Client: The target is TusB, a sulfurtransferase complex subunit from Buchnera aphidicola: MLHILSNSPFKIDISVMFNMLSSQDGLIALQDGVLIALNNNFFISDLIKYSKNIYVLQEDVLIRGISDNISSKIKLINYCEFVTLTEKYNKFINW

The starting design is an 82-residue minibinder: SREELEKVEEEIKAQAAKIVDLLDDLRKEAKKVKKKVKKDDDEDSEEAKKARRIMRRMKNVRWILPLMARRLEYLRRLIAAA

Where does it sit?

Consultant: Its two helices cover a hydrophobic patch of TusB that includes Ile63, Tyr79, Cys80, Phe82 and Val83, bordered by acidic Glu59, Asp60 and Glu87. All structures and binding effects here are computed, not measured.

Client: In the binder's first helix, Leu22 only grazes target Val83. What does Leu22→Tyr do?

Consultant: Predicted affinity is far higher, and the edit is carried forward. Tyr22 rests against Val83 and hydrogen-bonds to target Glu87. A ring with a polar tip probably suits this boundary between hydrophobic and charged surface.

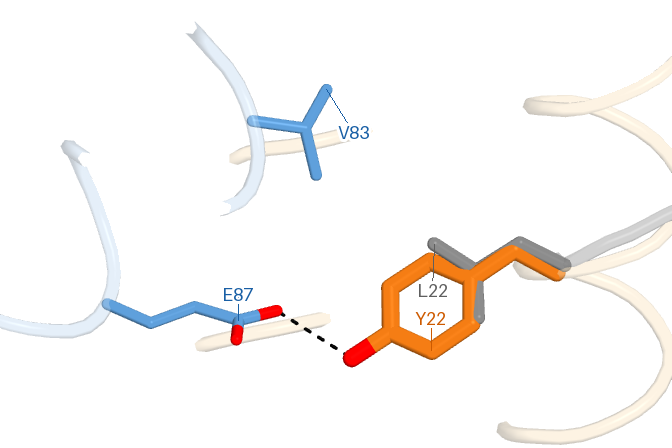
Leu22→Tyr, with the old side chain gray, the new one orange, and target Val83 and Glu87 blue. In every panel, a dashed line is a polar contact in that particular model; the discussion ignores those that don't recur across predictions.

Client: One turn away, binder Lys18 lies against target Cys80. What about Lys18→Trp?

Consultant: It underperforms the best design so far in silico, so lysine stays. Tryptophan still meets Cys80, and binder Arg71 gains contact with target Ile63, so the contacts don't explain the loss.

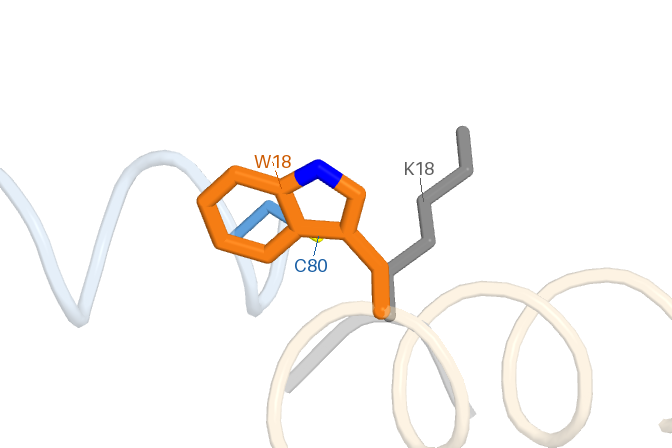
Lys18→Trp beside target Cys80.

Client: And Lys36→Leu, farther along that helix, where lysine has no lasting target contact?

Consultant: Predicted affinity is essentially unchanged, and the edit is dropped. Leucine doesn't engage the target either, presumably being too distant.

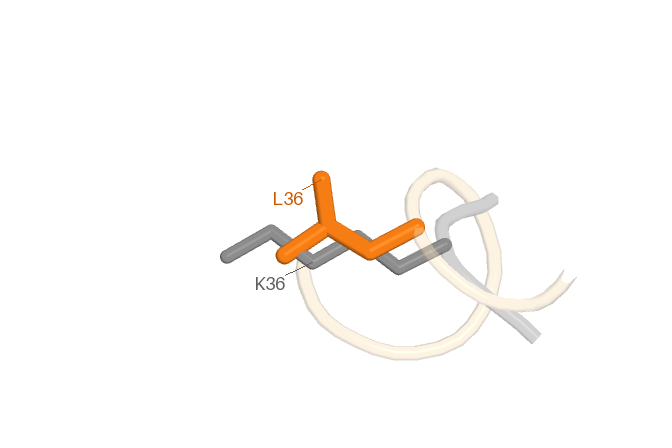
Lys36→Leu, with no target residue near enough to draw.

Client: How about Leu5→Ala/Arg56→Leu/Asn60→Glu? Binder Leu5 touches target Ile63. On the second helix, Arg56 brushes target Asn90, while Asn60 sits against target Thr86 and Phe92, hydrogen-bonding to the threonine.

Consultant: The calculation strongly disfavors this design, so none is kept. Ala5 and Leu56 make no stable contact, and Glu60 retains only Phe92. Binder Arg57 and Val61 gain contacts around target Val83, evidently without compensating. Trading asparagine's hydrogen bond for a charge may hurt, but the edits aren't separated.

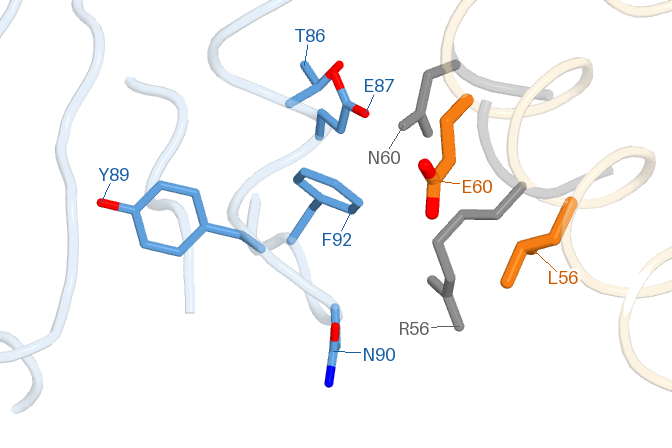
Arg56→Leu/Asn60→Glu near target Thr86, Glu87, Asn90 and Phe92.

Client: What if Arg56→Asn alone alters that light contact with target Asn90?

Consultant: The calculation is indifferent, and arginine remains. Asn56 has no steady partner, suggesting the contact is dispensable.

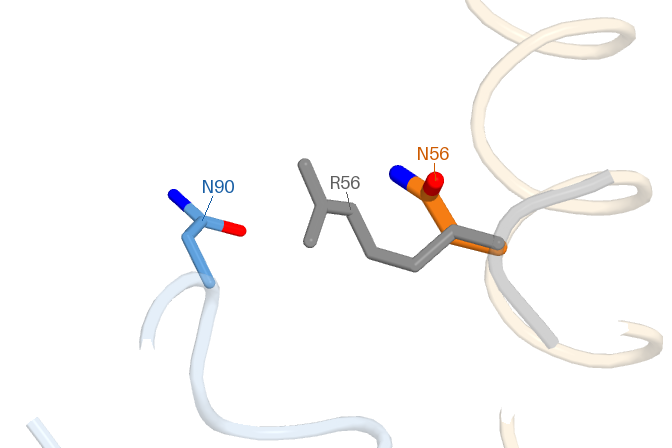
Arg56→Asn near target Asn90.

Client: Binder Ile12, in the first helix, nestles against target Glu59 and Tyr79. How does Ile12→Tyr fare?

Consultant: It is predicted to bind far more weakly and is discarded. The binder can't be placed reliably, so new contacts are unknown. The ring may be too large for the space.

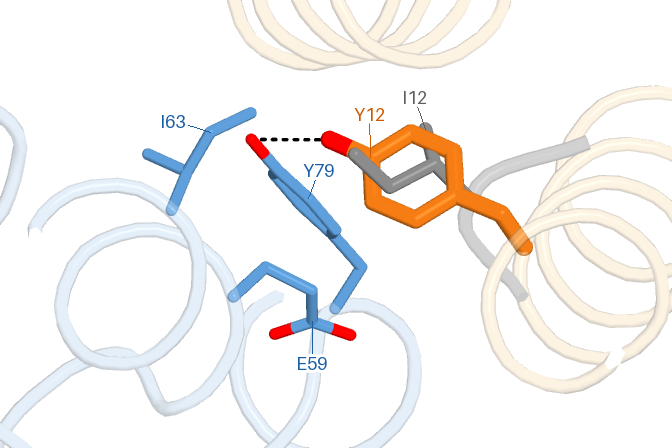
Ile12→Tyr with target Glu59, Ile63 and Tyr79.

Client: Back at the lysine touching target Cys80, what does Lys18→Val give?

Consultant: A tie in silico, so Lys18 stays. Valine preserves that contact, and binder Arg56 gains a hydrogen bond to target Asn90. Lysine's charge seems unnecessary, which points to bulk as tryptophan's problem.

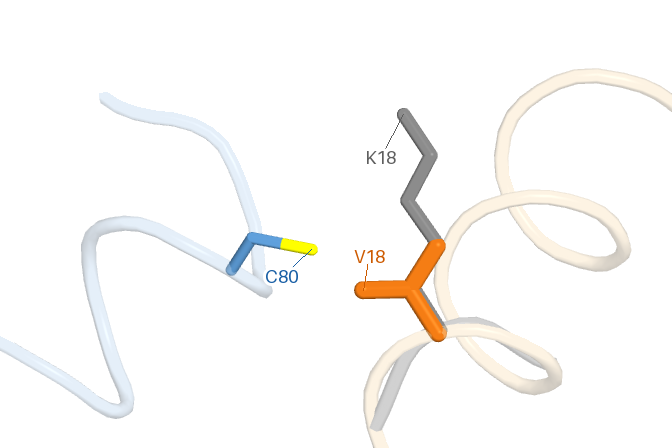
Lys18→Val beside target Cys80.

Client: Late in the second helix, binder Leu78 skims target Ile63. What about Leu78→Glu?

Consultant: Predicted binding holds level, and leucine is retained. Glutamate loses that marginal contact, which probably matters little, while binder Arg71 settles against Ile63.

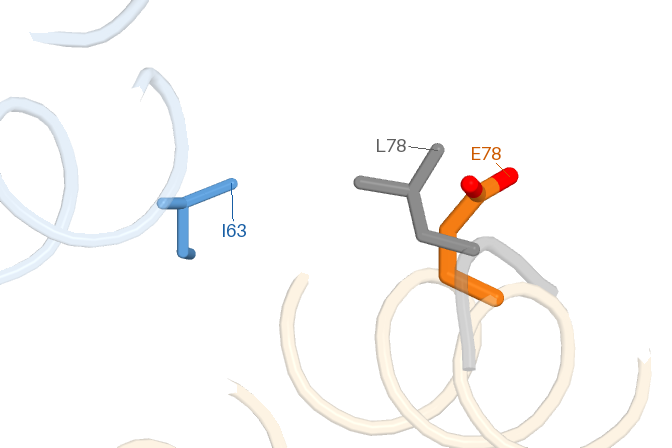
Leu78→Glu near target Ile63.

Client: On the same helix, Arg71 touches target Gln31 and forms a salt bridge with target Asp60. What happens with Arg71→Asp?

Consultant: It is predicted to bind more tightly and joins Tyr22 in the best design so far. Asp71 contacts target Ile63 and hydrogen-bonds to target Tyr79. That tyrosine also gains packing from binder Ile64 and a hydrogen bond from the backbone of binder Leu67. However, Asp71 sits near Asp60's like charge, and binder Val8 and Ile12 lose Ile63 and Tyr79, respectively. Perhaps the shorter side chain lets the helix fit around Tyr79 well enough to outweigh those costs.

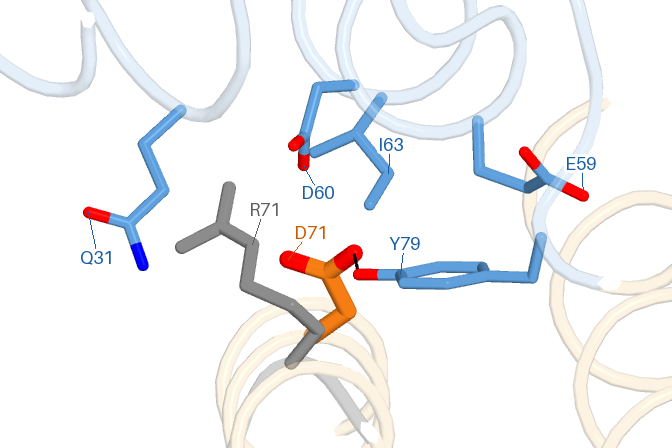
Arg71→Asp among target Gln31, Asp60, Ile63 and Tyr79.

Client: Binder Ile12 now touches target Glu59, while Leu67's backbone and Met68 meet target Tyr79. What of Ile12→Arg/Leu67→Met/Met68→Glu?

Consultant: Predicted affinity is much lower, and all are dropped. No dependable binding arrangement emerges. Putting charges at two hydrophobic packing positions is a plausible cause, though no single edit can be blamed.

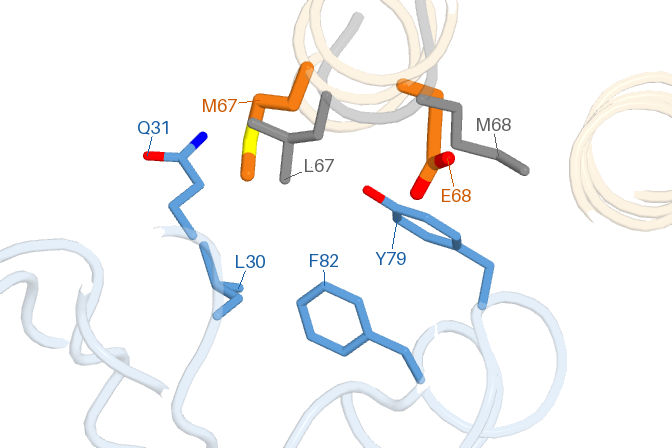
Leu67→Met/Met68→Glu overlaid on the earlier design's pose, with target Leu30, Gln31, Tyr79 and Phe82.

Client: Binder Arg70, in the second helix, hardly reaches target Gln31. And with Arg70→Glu?

Consultant: The design performs about equally in silico and isn't adopted. Glu70 hydrogen-bonds to Gln31, but the cost of shedding water may cancel the benefit.

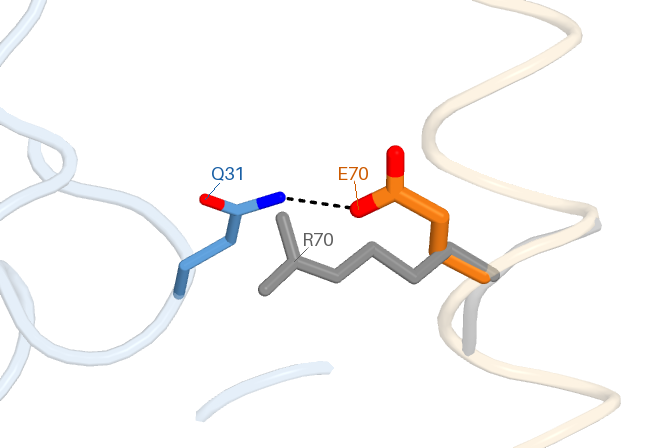
Arg70→Glu beside target Gln31.

Client: Consider Ile19→Phe/Ile64→Val/Arg70→Thr. The isoleucines, one on each helix, both contact target Tyr79 and Val83. Ile19 also meets target Cys80 and Ile64 target Phe82, while Arg70 grazes Gln31.

Consultant: This design is heavily disfavored by the calculation and set aside. The replacements keep the same partners, but binder Lys18 loses Cys80 and binder Tyr22 loses Val83, while binder Leu67 gains Phe82. Resizing central side chains may lift the first helix away, although individual effects are unresolved.

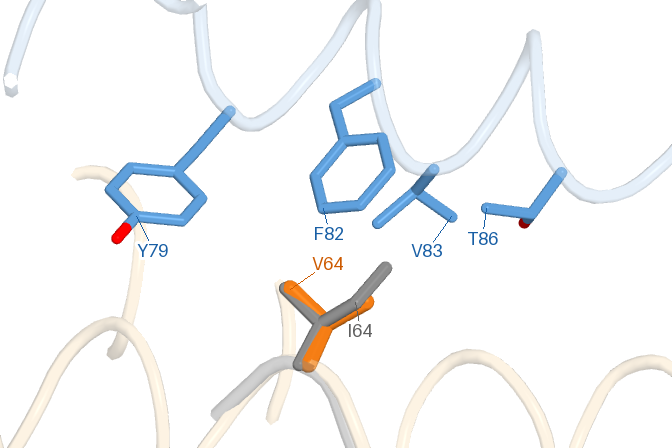
Ile64→Val facing target Tyr79, Phe82, Val83 and Thr86.

Client: What about Leu5→Glu/Met68→Gln/Arg70→Gln? Met68 leans on target Tyr79, whereas Leu5 and Arg70 just brush target Ile63 and Gln31.

Consultant: It underperforms by a wide margin in silico, so nothing carries over. Its placement is too uncertain to read contacts. Both designs that make binder Met68 polar fare poorly, hinting that Tyr79 needs a hydrophobic neighbor, but both include other edits.

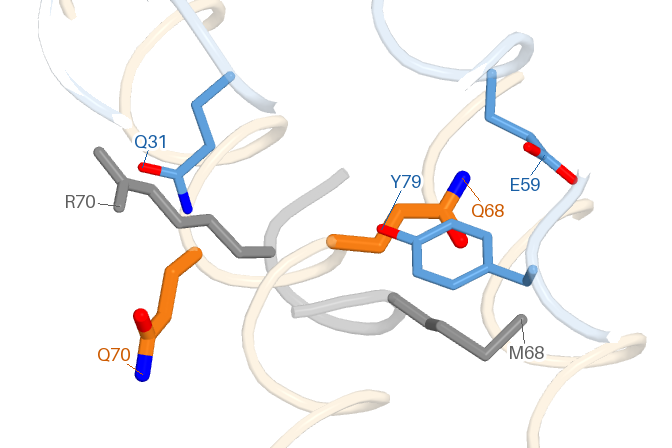
Met68→Gln/Arg70→Gln with target Gln31, Glu59 and Tyr79.

Client: Binder Leu75 presses on target Ile63 from the second helix. Does Leu75→Val matter?

Consultant: Predicted affinity scarcely moves, and leucine stays. Valine still reaches Ile63, so a smaller hydrophobic group apparently suffices.

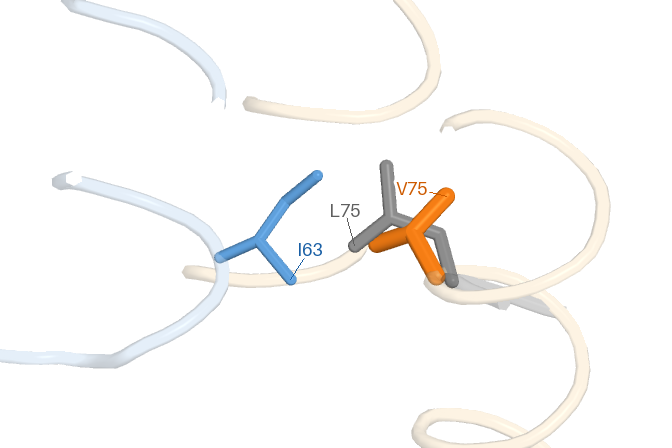
Leu75→Val beside target Ile63.

Client: And Leu78→Tyr, at the leucine skimming that same target residue?

Consultant: The calculation has no real preference, so Leu78 remains. Tyrosine also just grazes Ile63. As with glutamate, the position looks too peripheral to matter.

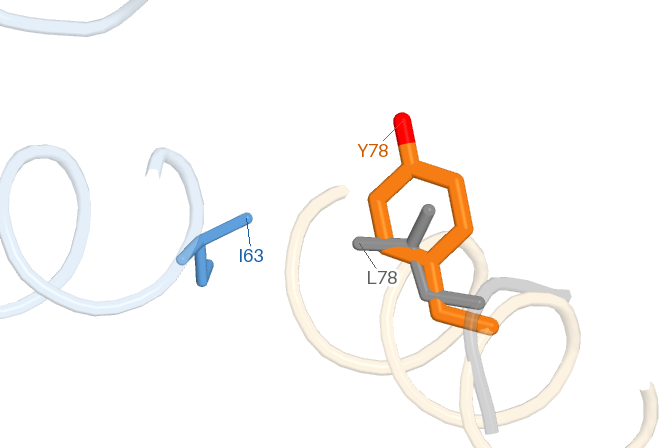
Leu78→Tyr near target Ile63.

Client: How does Glu11→Ser/Trp63→Met/Arg70→Glu do? Glu11, on the first helix, has no stable target partner. On the second, Trp63 lies against target Ile4 and Phe82, and Arg70 brushes target Gln31.

Consultant: It outperforms the best design so far in silico, and all three edits are kept. Ser11 stays uninvolved, Met63 contacts target Ile4 and Phe92, and Glu70 hydrogen-bonds to Gln31. Flexible methionine may fit those strand residues better. Arg70→Glu alone is neutral, so the gain probably involves another edit or the combination.

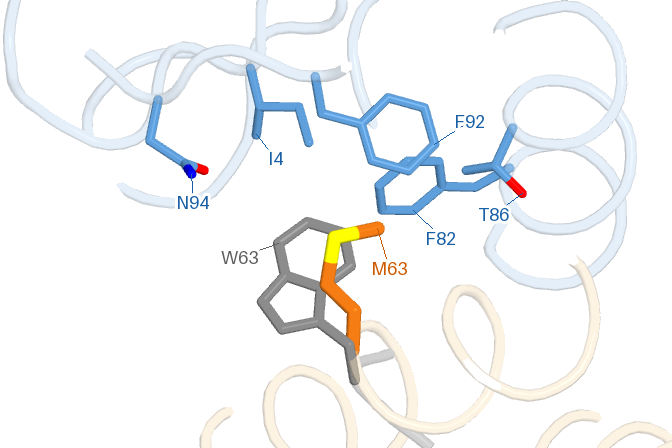
Trp63→Met among target Ile4, Phe82, Thr86 and Phe92.

Client: Which design is best overall?

Consultant: Glu11→Ser/Leu22→Tyr/Trp63→Met/Arg70→Glu/Arg71→Asp has a confidently modelled interface and is predicted to bind far more tightly than the start. Its sequence is: SREELEKVEESIKAQAAKIVDYLDDLRKEAKKVKKKVKKDDDEDSEEAKKARRIMRRMKNVRMILPLMAEDLEYLRRLIAAA

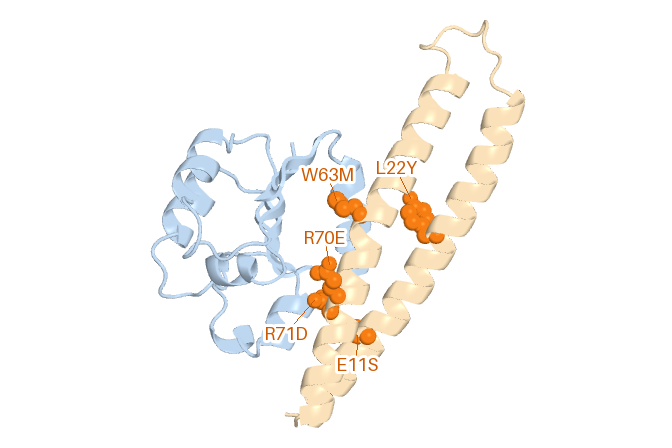
The final complex, with the target pale blue, the binder pale orange and changed side chains as orange spheres.

Client: So what does this target want?

Consultant: The predictions favor a hydrophobic binder center, with Ile19, Ile64 and Met68 covering the area around target Tyr79 and Val83, flanked by Ile12, Met63 and leucine or valine at 75. The clearest gains come from binder Tyr22, which hydrogen-bonds to target Glu87, and binder Asp71, which does so to Tyr79. The best design also retains polar contacts from binder Gln15, Arg57 and Asn60 to target Glu59, Glu87 and Thr86, respectively.

Binder positions 36, 56, 70 and 78 tolerate the single edits tried. The predictions argue against bulky rings at 12 and 18. Less certainly, since those edits come in groups, they also discourage resizing 19 and 64, placing charge at 12 or 60, or making 68 polar.